Student: The target is a polyketide cyclase/dehydrase from Sebaldella: MWTYIHEKECNIDIDRLWDLYSNVENWKLWDEEVGSISIDGKFTAGTKGVMTMTGQEPMNFTLTTVEEKKCFIDETVIEPLNVSIIVGHFIEKKTNDRFFLRHSVIIKGENADMVAEQIGESFTVDIPDSMEKLIKLSSKG
The starting antibody Fv, numbered sequentially along each chain, is: VH: EVQLVESGGGLVQPGGSLRLSCAASGFLLIVLNMHWVRQAPGKGLEWVGALDYNGNRRYNSNLKSRFTISRDTSKNTVYLQMNSLRAEDTAVYYCARSLGIRGFPYFDYWGQGTLVTVSS VL: DIQMTQSPSSLSASVGDRVTITCRASESLRSALSWYQQKPGKAPKLLIYNANKLYSGVPSRFSGSGSGTDFTLTISSLQPEDFATYYCKQDYSVPRTFGQGTKVEIK

Folding the sequences together gives this model.
Amino acid sequence: MWTYIHEKECNIDIDRLWDLYSNVENWKLWDEEVGSISIDGKFTAGTKGVMTMTGQEPMNFTLTTVEEKKCFIDETVIEPLNVSIIVGHFIEKKTNDRFFLRHSVIIKGENADMVAEQIGESFTVDIPDSMEKLIKLSSKG
Amino acid sequence: EVQLVESGGGLVQPGGSLRLSCAASGFLLIVLNMHWVRQAPGKGLEWVGALDYNGNRRYNSNLKSRFTISRDTSKNTVYLQMNSLRAEDTAVYYCARSLGIRGFPYFDYWGQGTLVTVSS
Amino acid sequence: DIQMTQSPSSLSASVGDRVTITCRASESLRSALSWYQQKPGKAPKLLIYNANKLYSGVPSRFSGSGSGTDFTLTISSLQPEDFATYYCKQDYSVPRTFGQGTKVEIK
Repeated sequence: MWTYIHEKECNIDIDRLWDLYSNVENWKLWDEEVGSISIDGKFTAGTKGVMTMTGQEPMNFTLTTVEEKKCFIDETVIEPLNVSIIVGHFIEKKTNDRFFLRHSVIIKGENADMVAEQIGESFTVDIPDSMEKLIKLSSKG
Repeated sequence: EVQLVESGGGLVQPGGSLRLSCAASGFLLIVLNMHWVRQAPGKGLEWVGALDYNGNRRYNSNLKSRFTISRDTSKNTVYLQMNSLRAEDTAVYYCARSLGIRGFPYFDYWGQGTLVTVSS
Repeated sequence: DIQMTQSPSSLSASVGDRVTITCRASESLRSALSWYQQKPGKAPKLLIYNANKLYSGVPSRFSGSGSGTDFTLTISSLQPEDFATYYCKQDYSVPRTFGQGTKVEIK
């Protein structure tokens, strides 16, 4: 099992931040590599979606956890390798308008170490920049 | 260590067929995308096609779909089947890899190329 | 198909010169642009990815800039080993397309 975590303390409007997460058409505003994305239903646990990264083929994913204004987690399965890529998004309130924002990537399954060796760094290298964009877009104005 | 080694090039008559191989090591084919790129003598680079990590194939429509890309995951090898060859197909053929799943598909590793000459 | 136009097609420069090569796309790529160096008889090598990120092992005299439709490769101080042809490639959509190349010759 391979893990990556990036955390940042921030001042944000929680309603704006949650809208950037829960309205998936907004993902490309903070994640530059997202080309298109759609979900089959509401932004709730169990909902399936299709995400196409710029220049790549479409991928299926599932929202496995959604807790409004607290977190959501999505999962993509690479079936031939029996590997799951699990991306977590967590919001922890500290005090007043201060929050702790965390994005995580977990690669697990039979071939997890080999997959992580090949794509782990490239999959995660832009996460800090994406989080800075997310924070800027959700800043109180 | 990531390596890509092309083989199977040579002299072939117009109308003939040839299959090129790209043997990969140091990575799994089904996590990354594999590409064929060709370069005619004295000319620039031309993308021929790709086999992506999920098995989908894409081809440059300008080359007419006389070419087929396939793989054998047990041999960690990608193939380019070229049929009805023409003189303008004379080129060095490279295989290259790009990120699959996520990341812009820049070509981080290339093989050394194999020469195909189509001449009567 | 996205057309990639490089400029100039060739140039001559002296060791130590600052060299600039431009690449223009027929539609916006955002940052999906990469640069390659090819020496005679050799395969291309990646220099710059995501428009401005230096690939591992590439000398820091190489840099990339631009986004959208206009991109630039810069060699801050040309070295004798930089004699080569340079290509841009759009990484945005299929079919992948290259610029026509820029040949850099050392005076």

Tutor: All structures and binding changes here are computed predictions, not measurements.

Student: The first step puts tyrosine in place of both heavy Arg58 and heavy Arg102. Is that a predicted improvement or a regression?

Tutor: A large regression, so the starting design remains the incumbent. Heavy Arg58 forms a salt bridge with target Glu57, while heavy Arg102 pairs with target Asp31 and Glu33 and lies against Met53 and Phe123. The variant cannot be placed reliably on the target. Losing positive charge beside those acids is a plausible cause, but neither change can be blamed individually.

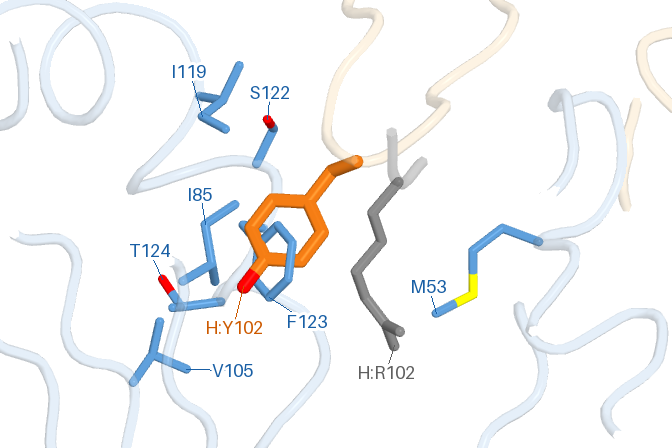
Tyrosine (orange) in place of heavy Arg102 (gray), overlaid on the starting pose, with target residues including Met53 and Phe123 in blue. In every panel, a dashed line is a polar contact in that particular model; the text goes by what most predictions agree on, which may be fewer bonds.

Student: What's the verdict on glutamate in place of light Arg30?

Tutor: Neutral. Predicted binding is about the same, and the incumbent stays. The arginine hydrogen-bonds to target Thr54 and the backbone of Glu32, whereas glutamate only grazes them. Since even a charge reversal is tolerated, those bonds seem to contribute little.

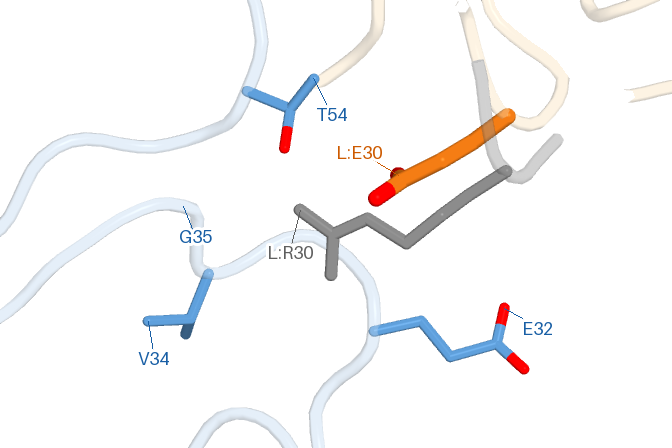
Glutamate in place of light Arg30, near target Glu32 and Thr54.

Student: With phenylalanine in place of heavy Leu28, does the binder hold on any differently?

Tutor: Not really; its predicted hold is much as before, so leucine stays. Leucine rests against target Leu81 and Met114. Phenylalanine keeps Met114, loses Leu81 and adds a backbone hydrogen bond to target Gln118, apparently an even trade.

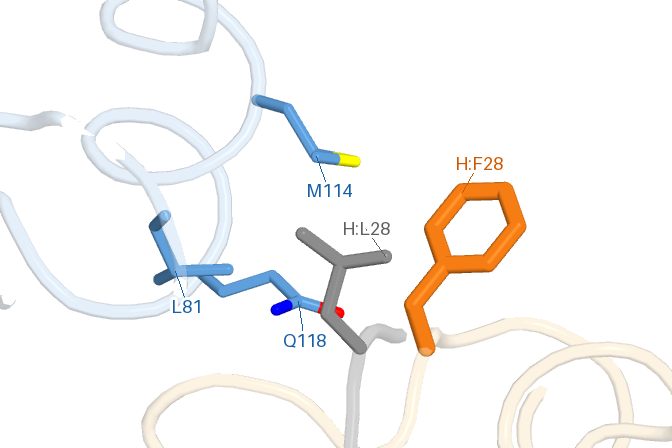
Phenylalanine in place of heavy Leu28, with target Leu81, Met114 and Gln118.

Student: Is the expected effect on affinity of phenylalanine in place of heavy Asn33 positive, negative or null?

Tutor: Negative, and the change is dropped. Asparagine hydrogen-bonds to target Gln56, which the ring merely brushes. Elsewhere, heavy Val31 loses touch with target Val115, and light Ser31 gains a backbone hydrogen bond to target Glu32. The likely cost is replacing an amide suited to glutamine with a ring that cannot make the same bond.

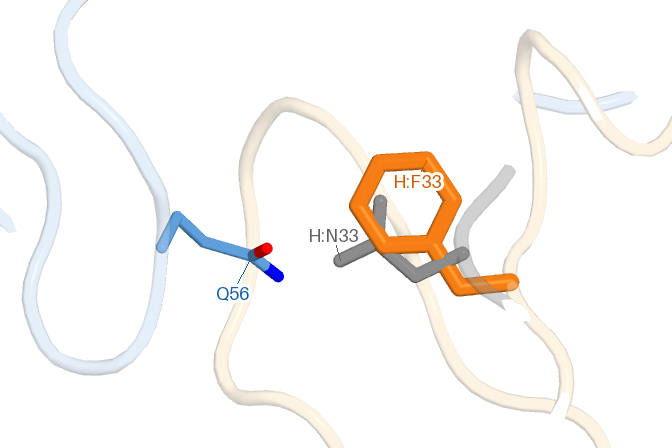
Phenylalanine in place of heavy Asn33, beside target Gln56.

Student: Are serine in place of heavy Ile30 and threonine in place of heavy Asn33 together likely to make the binder stickier?

Tutor: No, it is predicted to be less sticky, so neither is kept. Isoleucine lies against target Pro80 and Leu81, while serine hardly reaches Leu81. Threonine loses the bond to target Gln56 and finds no lasting partner. Both replacements of heavy Asn33 thus point to that bond mattering, though here the lost hydrophobic contact may contribute.

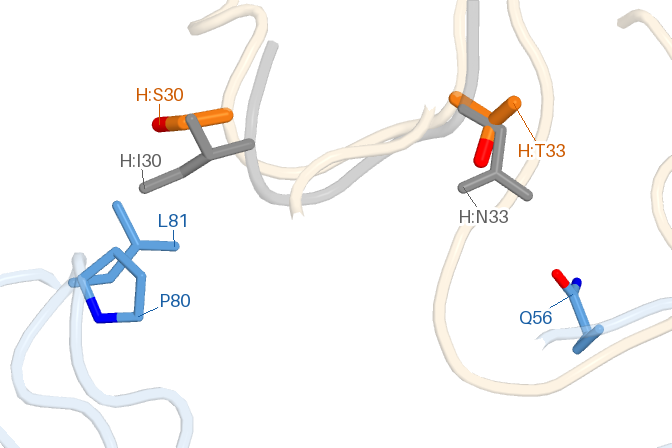
Serine in place of heavy Ile30 and threonine in place of heavy Asn33, with target Gln56, Pro80 and Leu81.

Student: Is lysine in place of heavy Pro105, with leucine in place of light Arg30, an improvement or a regression?

Tutor: A large predicted regression, and the incumbent stands. The proline sits against target Gly55, and the arginine bonds to target Glu32 and Thr54. The variant has no trustworthy pose to compare. Because light position 30 tolerates glutamate, suspicion falls on losing proline, whose ring may shape the heavy CDR3 loop, but this step doesn't isolate it.

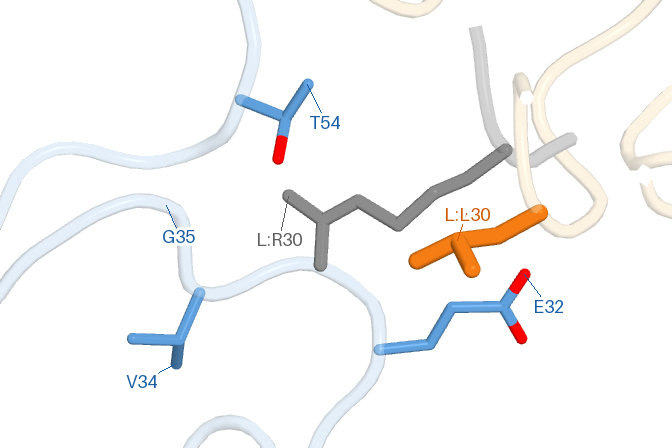
Leucine in place of light Arg30, near target Glu32 and Thr54.

Student: What's the verdict on glycine in place of heavy Phe104?

Tutor: Neutral. Computed binding is essentially unchanged, so phenylalanine stays. Its ring leans on target Glu33 and Thr54, while glycine only skims Glu33 and Gln56. Heavy Leu99 also leaves target Ser122, but heavy Arg102 settles against Glu33, which may partly compensate.

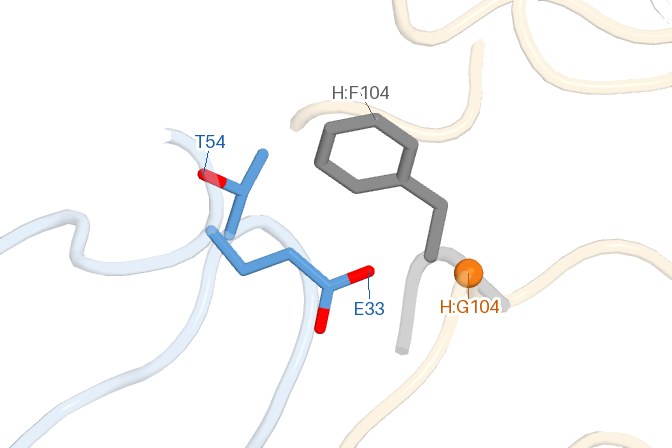
Glycine in place of heavy Phe104, with target Glu33 and Thr54.

Student: If we put glutamate in place of light Lys53, does the binder hold the target any differently?

Tutor: Not really; the modelled hold is similar, and the change is set aside. Lysine's salt bridge to target Asp126 disappears, and glutamate makes no persistent contact. Among other shifts, heavy Arg102 picks up a salt bridge to Asp126, possibly covering the loss.

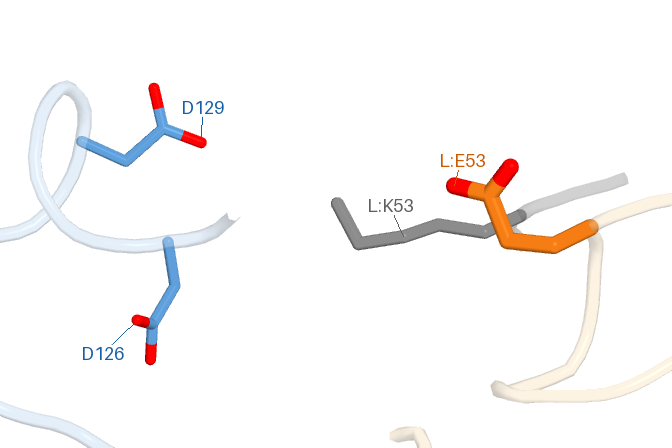
Glutamate in place of light Lys53, with target Asp126 and Asp129.

Student: Is the effect of tyrosine in place of heavy Phe104 positive, negative or null?

Tutor: Positive for predicted affinity, and this variant becomes the incumbent. Phenylalanine contacts target Glu33 and Thr54; tyrosine keeps only Glu33, and heavy Ile101 loses target Met59. These contacts don't explain the gain. A hydroxyl may suit this polar patch, where the plain ring does about as well as glycine.

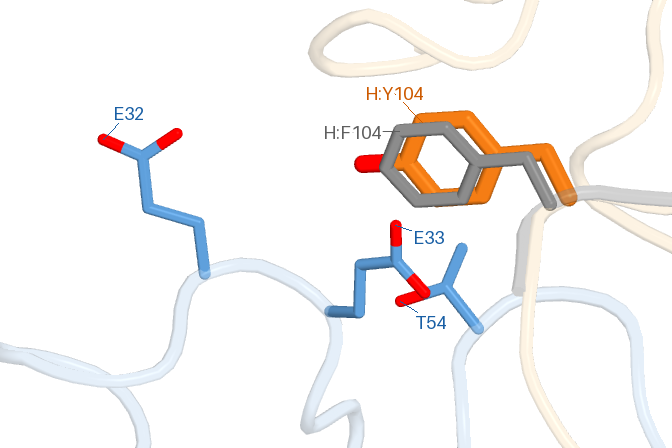
Tyrosine in place of heavy Phe104, with target Glu32, Glu33 and Thr54.

Student: Is threonine in place of heavy Leu28 likely to make the binder stickier?

Tutor: Yes, it is predicted to be stickier, and the change is carried forward. In the incumbent, leucine touches target Met114 and makes a backbone hydrogen bond to Gln118. Threonine retains only Met114, but heavy Ile101 regains target Met59 and adds a backbone bond to Gln56. With phenylalanine neutral here, hydrophobic bulk seems unnecessary, and a smaller residue may let the loops seat better.

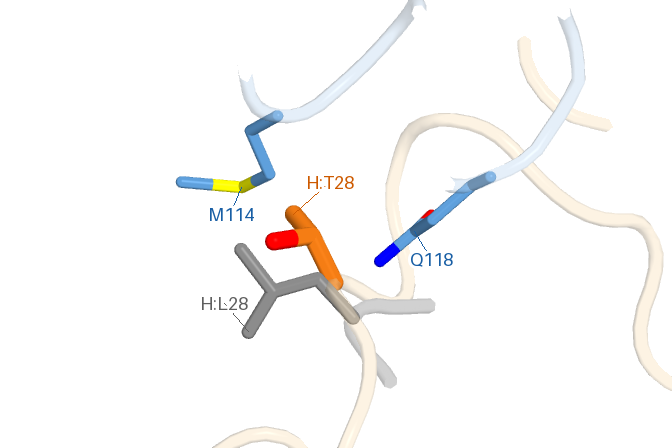
Threonine in place of heavy Leu28, beside target Met114 and Gln118.

Student: Take glycine in place of heavy Val31 and asparagine in place of heavy Asp52. Is that an improvement or a regression over the incumbent?

Tutor: An improvement in predicted binding, and both changes are kept. Aspartate sits close to target Glu57, negative against negative, whereas the similarly sized, neutral asparagine hydrogen-bonds to it. Glycine gives up most of valine's contact with target Leu81, Val115 and Ile119. However, heavy Ile30 now reaches target Asn111 and Val115, and heavy Tyr53 meets Glu57. Relief of repulsion is an appealing explanation, but the credit belongs to the pair.

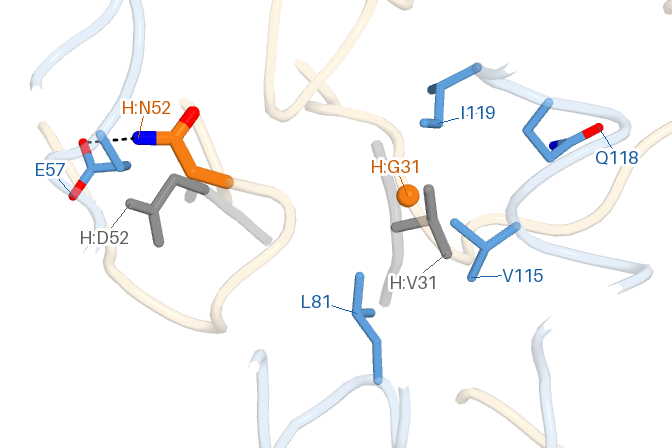
Glycine in place of heavy Val31 and asparagine in place of heavy Asp52, with target Glu57, Leu81, Val115 and Ile119.

Student: What's the verdict on phenylalanine in place of both heavy Leu32 and heavy Ile101?

Tutor: Unfavourable, with weaker predicted binding, so both are discarded. Either residue at heavy position 32 touches target Gln118. Heavy Ile101 nestles among target Met59, Ile78, Ile85, Ile119 and Phe123; its replacement trades Met59 for Leu81 and loses the backbone bond to Gln56. The ring may fit this hydrophobic pocket less well, although the other change could also be responsible.

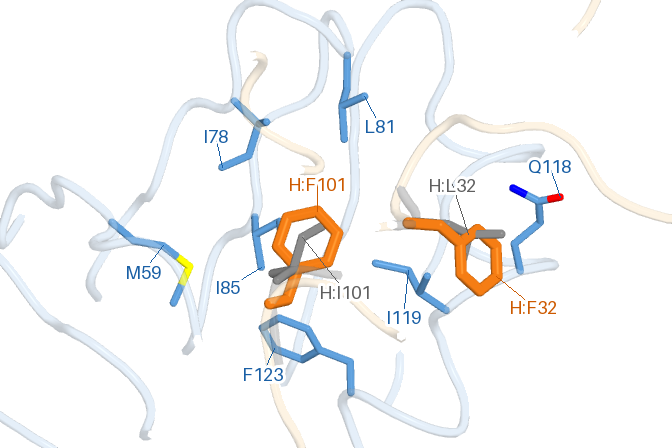
Phenylalanine in place of heavy Leu32 and heavy Ile101, with target Met59, Ile78, Gln118 and Phe123.

Student: With glycine in place of heavy Leu99, does the binder hold on any differently?

Tutor: Yes, its predicted hold weakens, so leucine remains. The backbone bond to target Gln56 survives, but the contact with Ser122 goes. Heavy Ile30 also loses target Leu81 and Asn111, and heavy Leu32 loses target Gln118. That suggests the leucine helps brace the neighbouring heavy CDR1 loop, which flexible glycine cannot do.

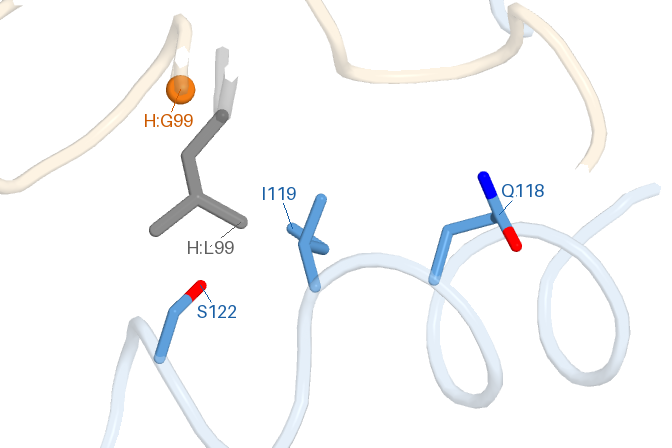
Glycine in place of heavy Leu99, with target Gln118, Ile119 and Ser122.

Student: For leucine in place of heavy Asn54 plus lysine in place of heavy Gly103, is the effect positive, negative or null?

Tutor: Null for computed affinity, and the incumbent stays. Leucine keeps asparagine's contact with target Glu57 and adds Pro80. Glycine makes backbone bonds to target Glu33 and Gln56; lysine keeps the latter, forms salt bridges with Glu33 and Asp126, and touches Ser122. Losses elsewhere may offset this, as heavy Leu32 leaves target Gln118 and heavy Tyr53 shifts from target Glu57 and Ile78 to Met59.

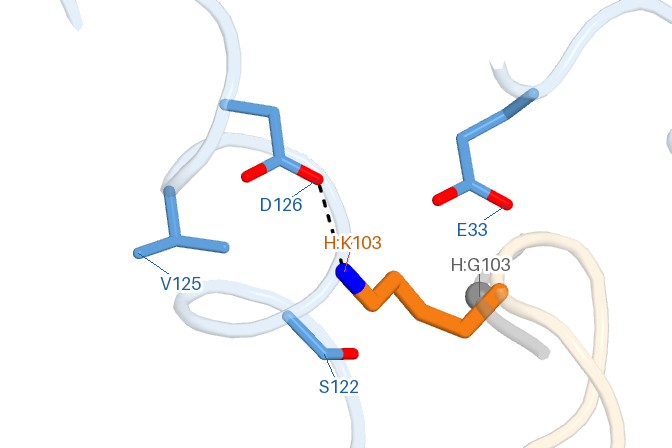
Lysine in place of heavy Gly103, with target Glu33, Ser122 and Asp126.

Student: Are alanine in place of heavy Ile30 and lysine in place of heavy Arg102 likely to make the binder stickier?

Tutor: No, it is expected to be about as sticky, and neither is adopted. Of isoleucine's contacts with target Leu81, Asn111, Met114 and Val115, alanine keeps only Met114. Lysine loses arginine's salt bridges to target Asp31 and Glu33 but forms one with Asp126, and still lies along Met53 and Phe123. A positive charge on a long side chain may matter more than its exact partner.

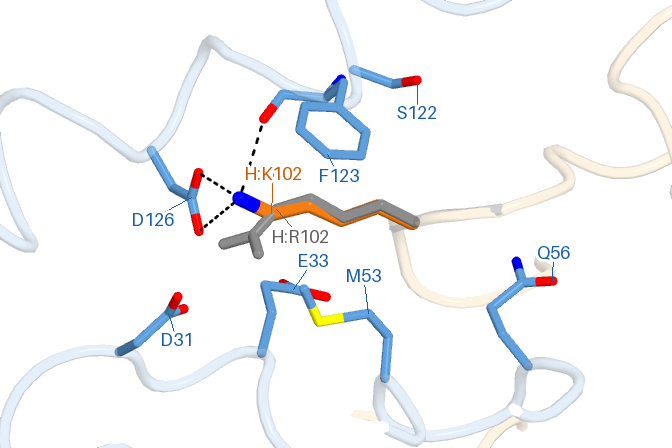
Lysine in place of heavy Arg102, with target Asp31, Glu33, Met53, Phe123 and Asp126.

Student: Which design is best overall?

Tutor: The incumbent, which is predicted to bind far better than the start. Its heavy chain has threonine in place of Leu28, glycine in place of Val31, asparagine in place of Asp52 and tyrosine in place of Phe104, and its light chain is unchanged: VH: EVQLVESGGGLVQPGGSLRLSCAASGFTLIGLNMHWVRQAPGKGLEWVGALNYNGNRRYNSNLKSRFTISRDTSKNTVYLQMNSLRAEDTAVYYCARSLGIRGYPYFDYWGQGTLVTVSS VL: DIQMTQSPSSLSASVGDRVTITCRASESLRSALSWYQQKPGKAPKLLIYNANKLYSGVPSRFSGSGSGTDFTLTISSLQPEDFATYYCKQDYSVPRTFGQGTKVEIK

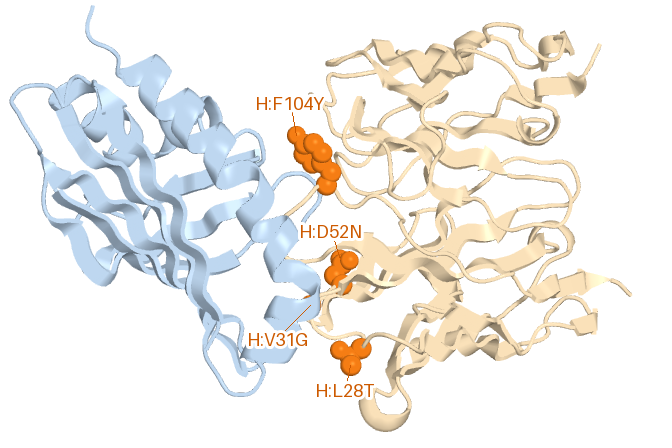
The final complex, with the target pale blue, the binder pale orange and the side chains that differ from the start as orange spheres.

Student: What does this target want from a binder?

Tutor: The predictions favour a heavy CDR3 that combines hydrophobic fit with positive charge: Ile101 in the pocket, Leu99 against target Ser122, a long basic residue at 102 near the target's acids, and tyrosine at 104.

They also favour polar partners for the target loop from Thr54 to Glu57. Heavy Asn33 meets Gln56, while heavy Asn52, Asn56 and Arg58 surround Glu57. Light Tyr92 and Arg96 bond to the backbone of target Gly55, with heavy Pro105 alongside. Small residues suit heavy 28 and, at least together with Asn52, heavy 31. Light 30 and 53 each tolerate charge reversal.

The predictions argue against losing the amide of heavy Asn33 or the side chain of heavy Leu99. Less certainly, since these changes come in pairs, they disfavour an acid at heavy 52, phenylalanines at heavy 32 and 101, replacing heavy Pro105, and removing the positive charges at heavy 58 and 102 together.